# Minibinder mutations against the copper chaperone PCu(A)C

The target was the copper chaperone PCu(A)C from Hypericibacter, possibly just one domain of it.

Target sequence: MIVRDMLGGFLALFIAVASAGQAHHYKQGPIEIDNPWARATVTAAPNGVAFVSLTNTGSEPDQLTDVASPAADMAQVHDMKVENDVMQMWLVGHVDLPAGGTVALAPNGLHIMLLGLKKPLAVGETFPLTLTFKKAGSITVDVTVEPMGATEPSQGG

Starting binder: MRVASLTVTARIDADGDLHIRIEETDPDGTRRTHRVRLTGRFSSDVDPNDLADLAMALAYLLRRRRR

A model of the two together, with the target as the first chain:
């Protein structure tokens, strides 16, 4: 009589995919990319908004020239201001990244508009965003979705 | 949406109505202006990014209705 234990075949499947709750930091050449995040959207929202901090640690200026995501039909960088209770917003062709400087894409200023969302952005999910720099090239980062109305990324994403 | 330039202006009047103006120029130089007034009770302390999101939602929907 031969008794066999069938336990060995399931051991490799128990590697849990741990979702790290740490702040996201990326680097593309001298460009550091910190805490890419977006606001959650309601089901019917056609657009979303994303934010990120960009630091050029190099000795030469660079530019953010394009943004794209499969989460949307198109992405654009916009800037905005409020003067005399009037909000103004406009399309930005590129974002200058001075040598040694930090540029924040944040609420009430420069931001990434995601036009024609494929799916609603849900809290706790991530989606890819590709940033293209004139000199440093392209990198894809994971954007963390924060609650609607958030003004900053939560710690750990 | 392929535009050469885009400017959006939004304000909330004393009655709480939202006024949006969207000015676009296509790459071929064609200019378009859209003016939208949404009656409601919009708060004057609404987040400017929410105004921007709403204005762009309207712009996006208006463009999808074109053939």
């Amino acid at each position: 009589m031969i008794v066999r234990d069938m336990l060995g075949g399931f051991l490799a499947l128990f590697i849990a995919v741990a979702s790290a709750g740490q702040a996201h930091h990326y680097k593309q050449g001298p460009i550091e990319i910190d805490n890419p995040w977006a606001r959650a959207t309601v089901t019917a929202a056609p657009n979303g908004v994303a934010f990120v901090s960009l630091t050029n640690t190099g000795s030469e200026p660079d530019q953010l020239t394009d943004v794209a995501s499969p989460a949307a039909d198109m992405a654009q960088v916009h800037d905005m201001k409020v003067e005399n209770d009037v909000m103004q917003m406009w399309l930005v062709g590129h974002v200058d990244l001075p040598a040694g400087g930090t540029v924040a894409l944040a609420p009430n200023g420069l931001h990434i508009m995601l036009l024609g969302l494929k799916k609603p952005l849900a809290v706790g999910e991530t989606f890819p965003l590709t940033l293209t720099f004139k000199k440093a090239g392209s990198i894809t980062v994971d954007v963390t979705v924060e609650p609607m109305g958030a003004t900053e990324p939560s710690q750990g994403g | 949406m392929r535009v050469a330039s885009l400017t959006v202006t939004a304000r909330i009047d004393a009655d709480g109505d939202l006024h949006i103006r969207i000015e676009e120029t296509d790459p071929d130089g064609t200019r378009r202006t859209h003016r939208v007034r949404l009656t409601g009770r919009f708060s004057s302390d609404v987040d400017p990014n929410d105004l921007a999101d709403l204005a762009m939602a309207l712009a996006y929907l208006l463009r999808r209705r074109r053939r």

All structures and outcomes here are computed predictions, and none has been tested experimentally.

## The first strand and the helix face

The first mutant combined L6V and A57L. Binder L6 had paired its backbone with target L91, and A57, on the helix, had rested against target P46. The pair was predicted to reduce affinity sharply relative to the starting design. No reliable bound structure emerged, so neither mutation could be singled out.

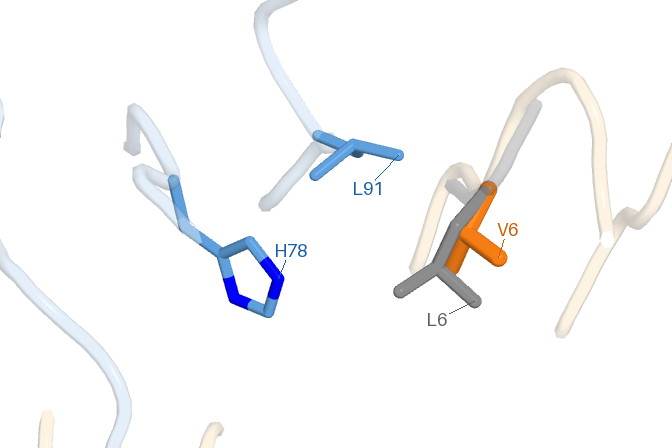
L6V near target H78 and L91, with the old side chain in gray, the new one in orange and target residues in blue. These views use one predicted model apiece and draw its polar contacts as dashes; some don't hold up in repeat predictions, and the text doesn't count them.

Next came V3L, T7V and A52V. Binder V3 had grazed target L91, T7 had brushed target M89 and W90, and A52 had sat against target M87 and M89. Predicted binding was weaker than for the incumbent, still the starting design. The pose was uncertain, though a branched valine may have crowded the methionines.

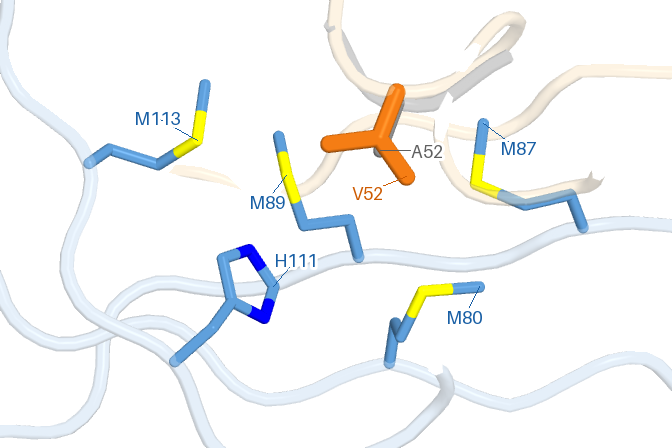
A52V among target M80, M87 and M89.

V3F, T9I and A57R changed the binder's light contacts with target L91 (V3) and V86 through Q88 (T9), plus its contact with target P46 (A57). I'd call this one a predicted loser. R57 lay against target A45 and P46, but the salt bridge from binder D50 to target R39 vanished, as did the backbone hydrogen bond from binder M56 to target N47. Binder Y60 also traded target P46 for L115, suggesting that the helix had shifted.

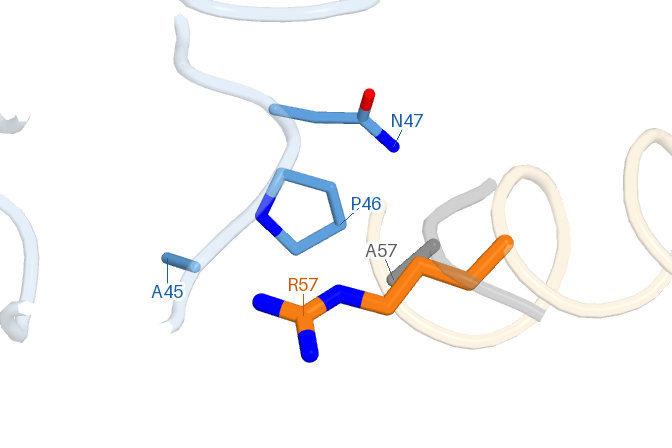
A57R beside target A45, P46 and N47.

## The R39 and N108 patch, and the strand alongside

Another mutant carried R2V, V8Y and N49M. Binder R2 had skimmed target M74, and V8 had paired with and leaned on target M89. N49 had touched target P107 and hydrogen-bonded to the N108 backbone. With these mutations, the modelled complex was about as stable as before. Y8 kept the pairing, and V2 made no lasting contact. M49 reached target R39, F51, M80 and H111, but bonded to N108 through its own backbone. Extra packing may have offset the lost side-chain bond.

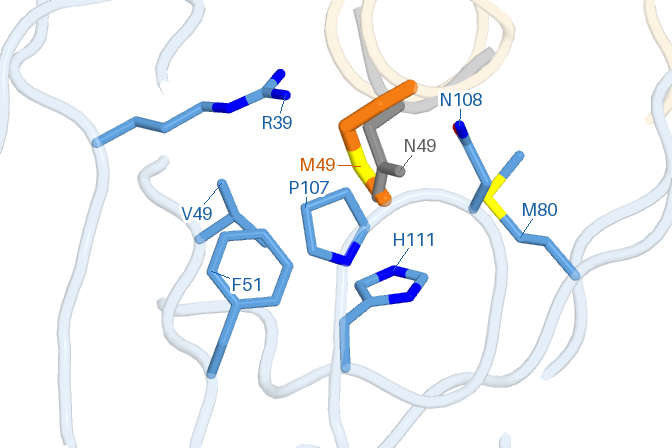
N49M with target R39, F51, M80, P107, N108 and H111.

D47L and Y60H replaced the binder's D47, salt-bridged to target R39, and Y60, which had lain against target P46 and G116. This mutant was predicted to perform far worse than the incumbent. It had no dependable pose. Leucine cannot form that salt bridge and histidine offers a smaller ring, so either could have contributed.

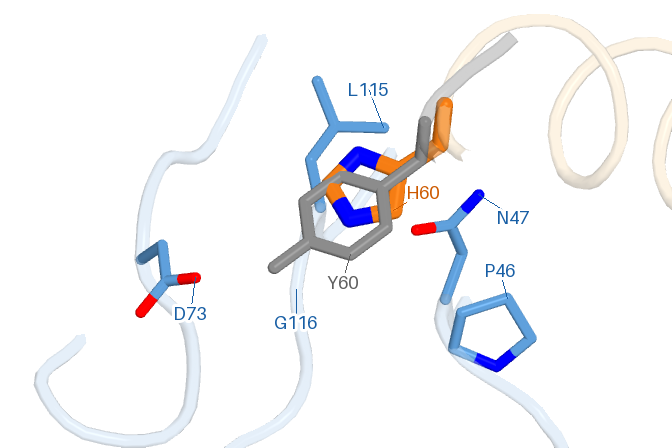
Y60H near target P46, D73, L115 and G116.

M1A came with A10I. Binder M1 had only brushed target M74, while A10 had both paired with and nestled against target M87. Together they were expected to make a much looser binder. The complex could not be placed with confidence, leaving crowding by isoleucine as only a guess.

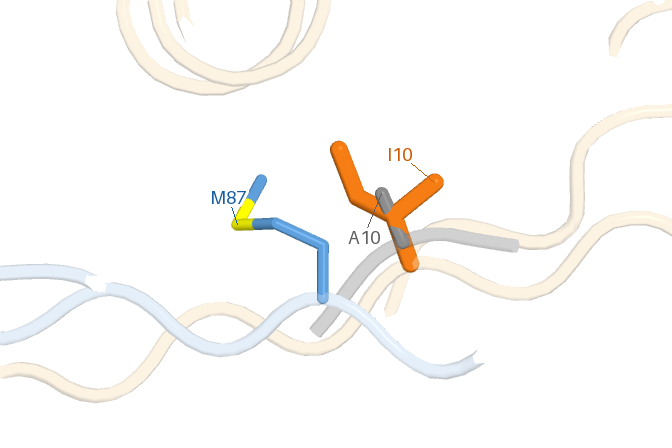
A10I beside target M87.

N49Q was tested alone, again replacing the binder asparagine that touched target P107 and the N108 backbone. It was predicted to enhance affinity greatly, and became the incumbent. Q49 kept those contacts, added a hydrogen bond from its own backbone to N108, and reached target R39 and F51. The extra methylene probably let it combine methionine-like reach with asparagine-like hydrogen bonding.

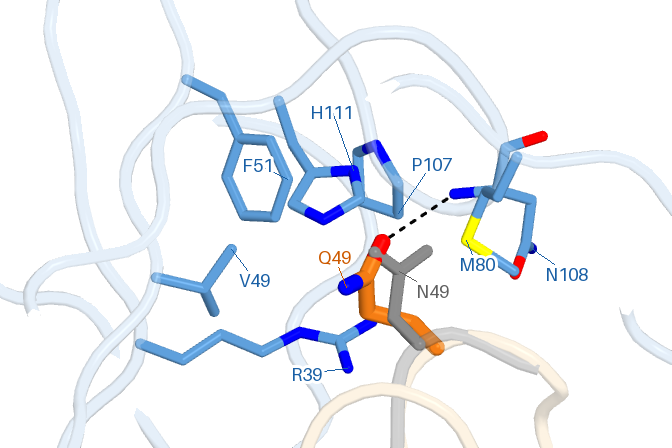
N49Q with target R39, F51, P107 and N108.

R11D and Q49D followed, changing binder R11, which had rested on target V86, and the glutamine that spanned target R39, F51, P107 and N108. The computed binding call was much weaker than the incumbent. D11 still touched V86. D49 gained a salt bridge to R39 and kept a side-chain bond to N108, but lost F51 and the bond from its own backbone. Reach may have mattered more than charge, although the charge reversal at binder position 11 could also have hurt.

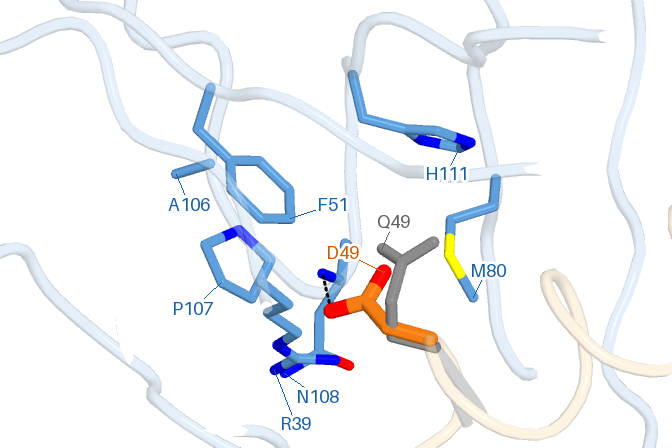
Q49D near target R39, F51, P107 and N108.

D47E was paired with L61R. Binder D47 had formed a salt bridge with target R39, whereas L61 had made no lasting contact. I'd call the pair a predicted winner, and both were carried forward. E47 kept the bridge while also touching and hydrogen-bonding to target N108, and R61 bonded to the target's A44 backbone. Binder Q49 exchanged target R39 for H111. Longer polar side chains plausibly helped at either end of the helix, but neither was tested alone.

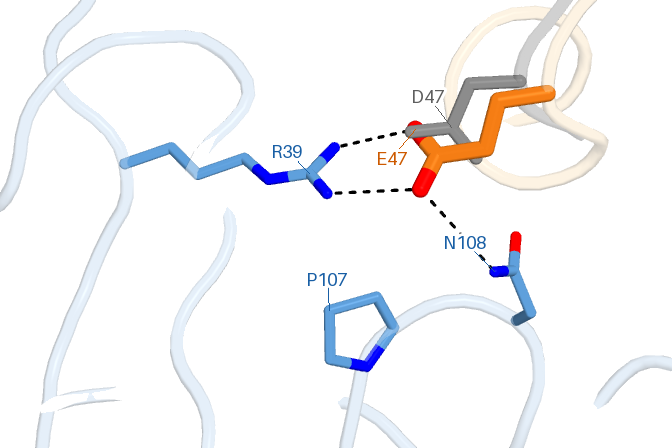
D47E with target R39, P107 and N108.

## The strands and the interface rim

T7I and S43D altered binder T7, which had grazed target M89 and W90, and S43, which had no steady contact. The resulting complex was predicted to be about as stable as the incumbent's. I7 only brushed M89 and D43 stayed clear, which probably explained the lack of effect.

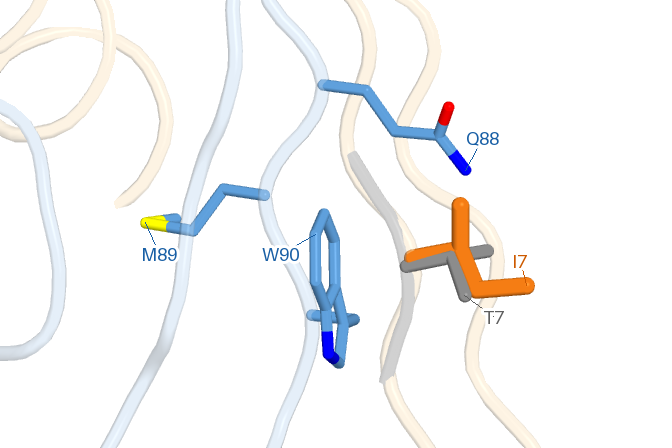
T7I near target Q88, M89 and W90.

I20V, H34T and S44R changed binder residues in the second strand, the third strand and a loop, none in regular contact with the target. This mutant was predicted to outperform the incumbent and replaced it. Of the new residues, only R44 reached the target, lightly, at D85. Elsewhere, binder T7 settled against target Q88 and binder M56 against target L115, while binder A10 lost its packing with target M87. The binder may have reseated subtly, but the new side chains' contacts did not explain the gain.

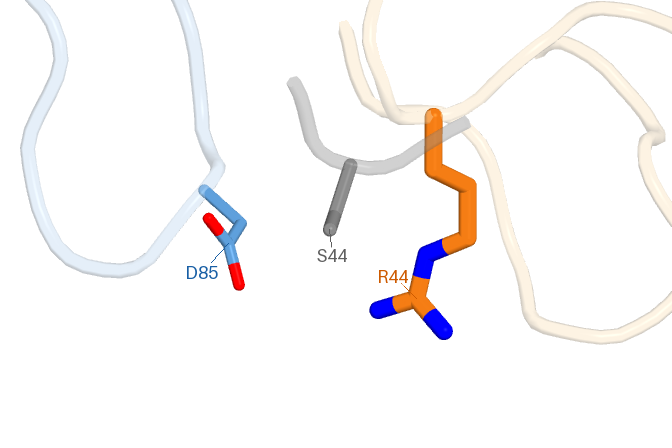
S44R near target D85.

V3A came with A52I. Binder V3 had skimmed target Q76 and L91, and A52 had fitted against target M80, M87 and M89. The pair was expected to loosen binding greatly. I52 met the same methionines and A3 still grazed L91, but binder M56 lost target L115. As in the mutant containing A52V, extra bulk may have wedged the helix away, though both also changed V3.

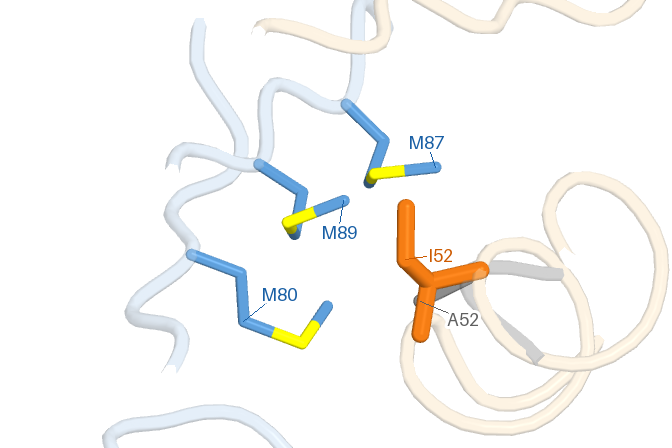
A52I among target M80, M87 and M89.

T7I then returned alone, with binder T7 now resting against target Q88. It was predicted to be affinity-neutral. I7 made the same contact, suggesting that the threonine hydroxyl contributed little.

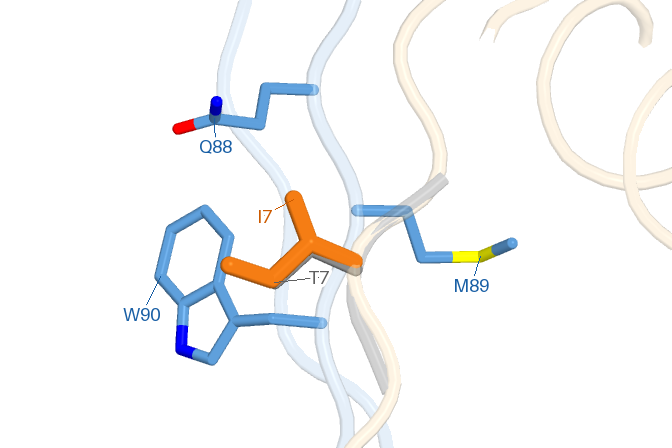
T7I beside target Q88, M89 and W90.

## The start of the helix and its neighbors

D50T replaced the binder aspartate that was salt-bridged to target R39. Predicted binding was essentially unchanged. T50 only grazed R39, and binder E47 lost its packing against target N108. E47 still paired with the arginine, which probably made D50 dispensable.

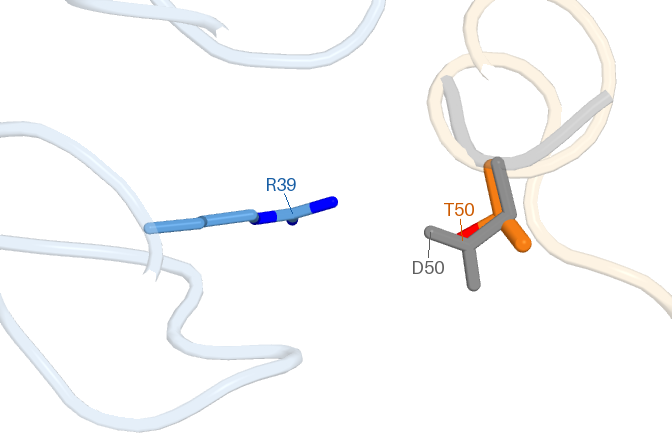
D50T beside target R39.

L6E, A10L and Q49H came together. Binder L6 and A10 had paired with the backbones of target L91 and M87, and Q49 had touched target F51 and P107 while bonding to N108. I'd call this a heavy predicted loser. Both backbone pairings survived, and L10 leaned on M87. H49 lay against target V49, F51, M80 and H111 but gave up P107 and N108. Binder P48 also lost target N108, and binder V8 its packing with target M89. Releasing the N108 loop was a plausible cause, though the strand mutations may have shared the blame.

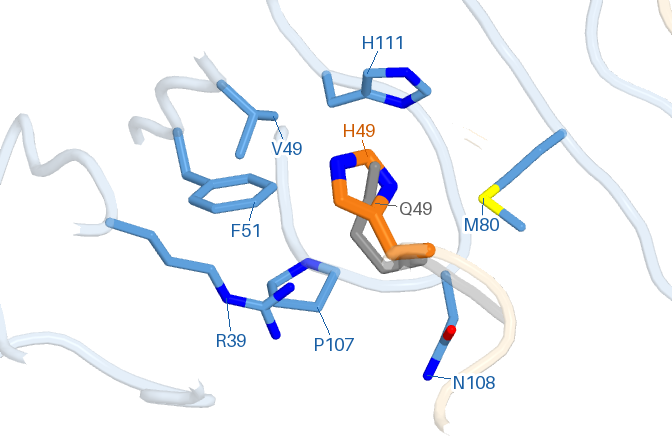
Q49H among target V49, F51, M80, N108 and H111.

D53E lengthened a binder residue that had lightly touched target V49 and M113. The modelled complex remained about as stable as before. E53 lay against V49 and formed a salt bridge with target R39, which binder Q49 also touched again. However, binder E47 lost its own bridge and its packing with target N108, so one acid apparently just replaced another.

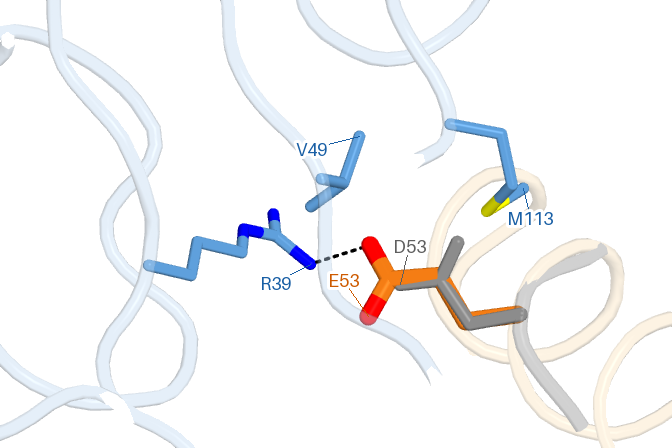
D53E with target R39, V49 and M113.

T7I, D50T and D53E were then combined, replacing the binder's contacts with target Q88 (T7), R39 (D50), and V49 and M113 (D53). The mutant was predicted to perform on par with the incumbent. I7 kept Q88, and E53 bridged to R39 while T50 only brushed it. Again, the arginine seemed indifferent to which acids served it.

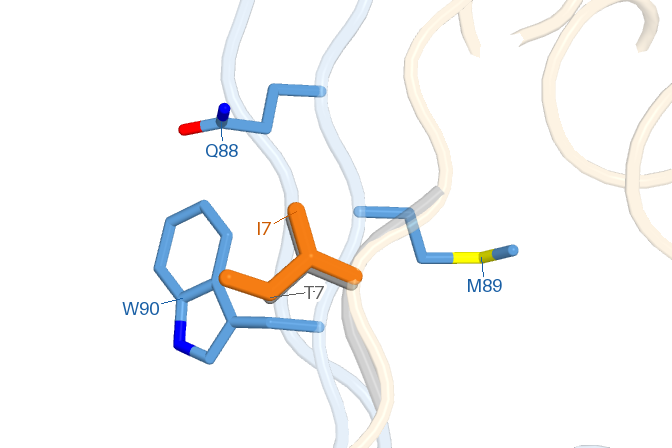
T7I near target Q88, M89 and W90.

P48V, Q49Y and A57L changed binder residues that had contacted target V82 and N108 (P48), F51, P107 and N108 (Q49), and P46 (A57). They were expected to make a far looser binder. No trustworthy pose remained. Losing the glutamine amide, losing a proline suited to starting a helix, or adding bulk against P46 could each have contributed.

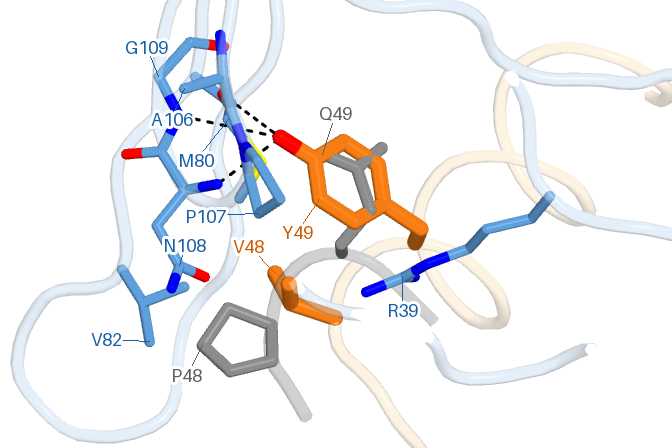
Q49Y and P48V near target R39, V82, P107 and N108.

## What this target wants from a binder

The best design carried I20V, H34T, S44R, D47E, N49Q and L61R, and was predicted to bind far better than the start, with a confidently modelled interface.

Final binder: MRVASLTVTARIDADGDLHVRIEETDPDGTRRTTRVRLTGRFSRDVEPQDLADLAMALAYRLRRRRR

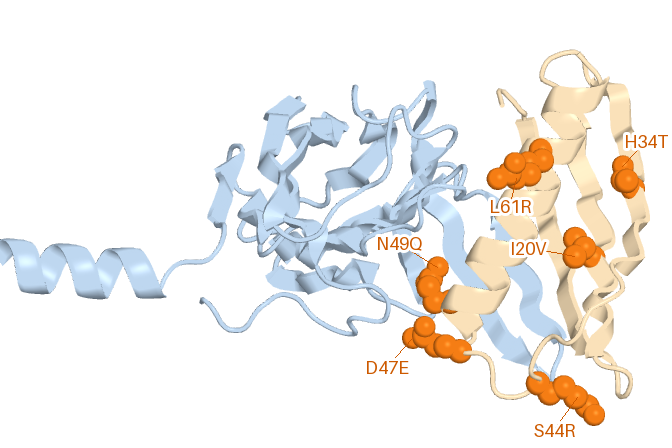
The final complex, with the target in pale blue, the binder in pale orange and side chains that differ from the start as orange spheres.

The predictions favored a binder strand paired through positions 6, 8 and 10 with target L91, M89 and M87, alongside a closely fitted helix. The clearest preference was for glutamine at binder position 49, long enough to reach target F51 and polar enough to bond to the N108 backbone. Target R39 appeared to want an acidic partner, supplied by binder E47 and D50, but rearranging the acids brought no gain.

In the best model, the binder's hydrophobic P48, L51, A52 and M56 covered target V82, M80, M87, M89 and M113. Farther along, binder Y60 lay against target P46 and L115 and hydrogen-bonded to D73, while binder R61 reached the target's A44 backbone.

The predictions also favored keeping alanine at binder positions 10, 52 and 57. Every mutant that enlarged one fared worse, though always in company with other mutations. With the same caveat, they argued against aspartate or aromatic residues at position 49, and against giving up the acid at 47 or the tyrosine at 60.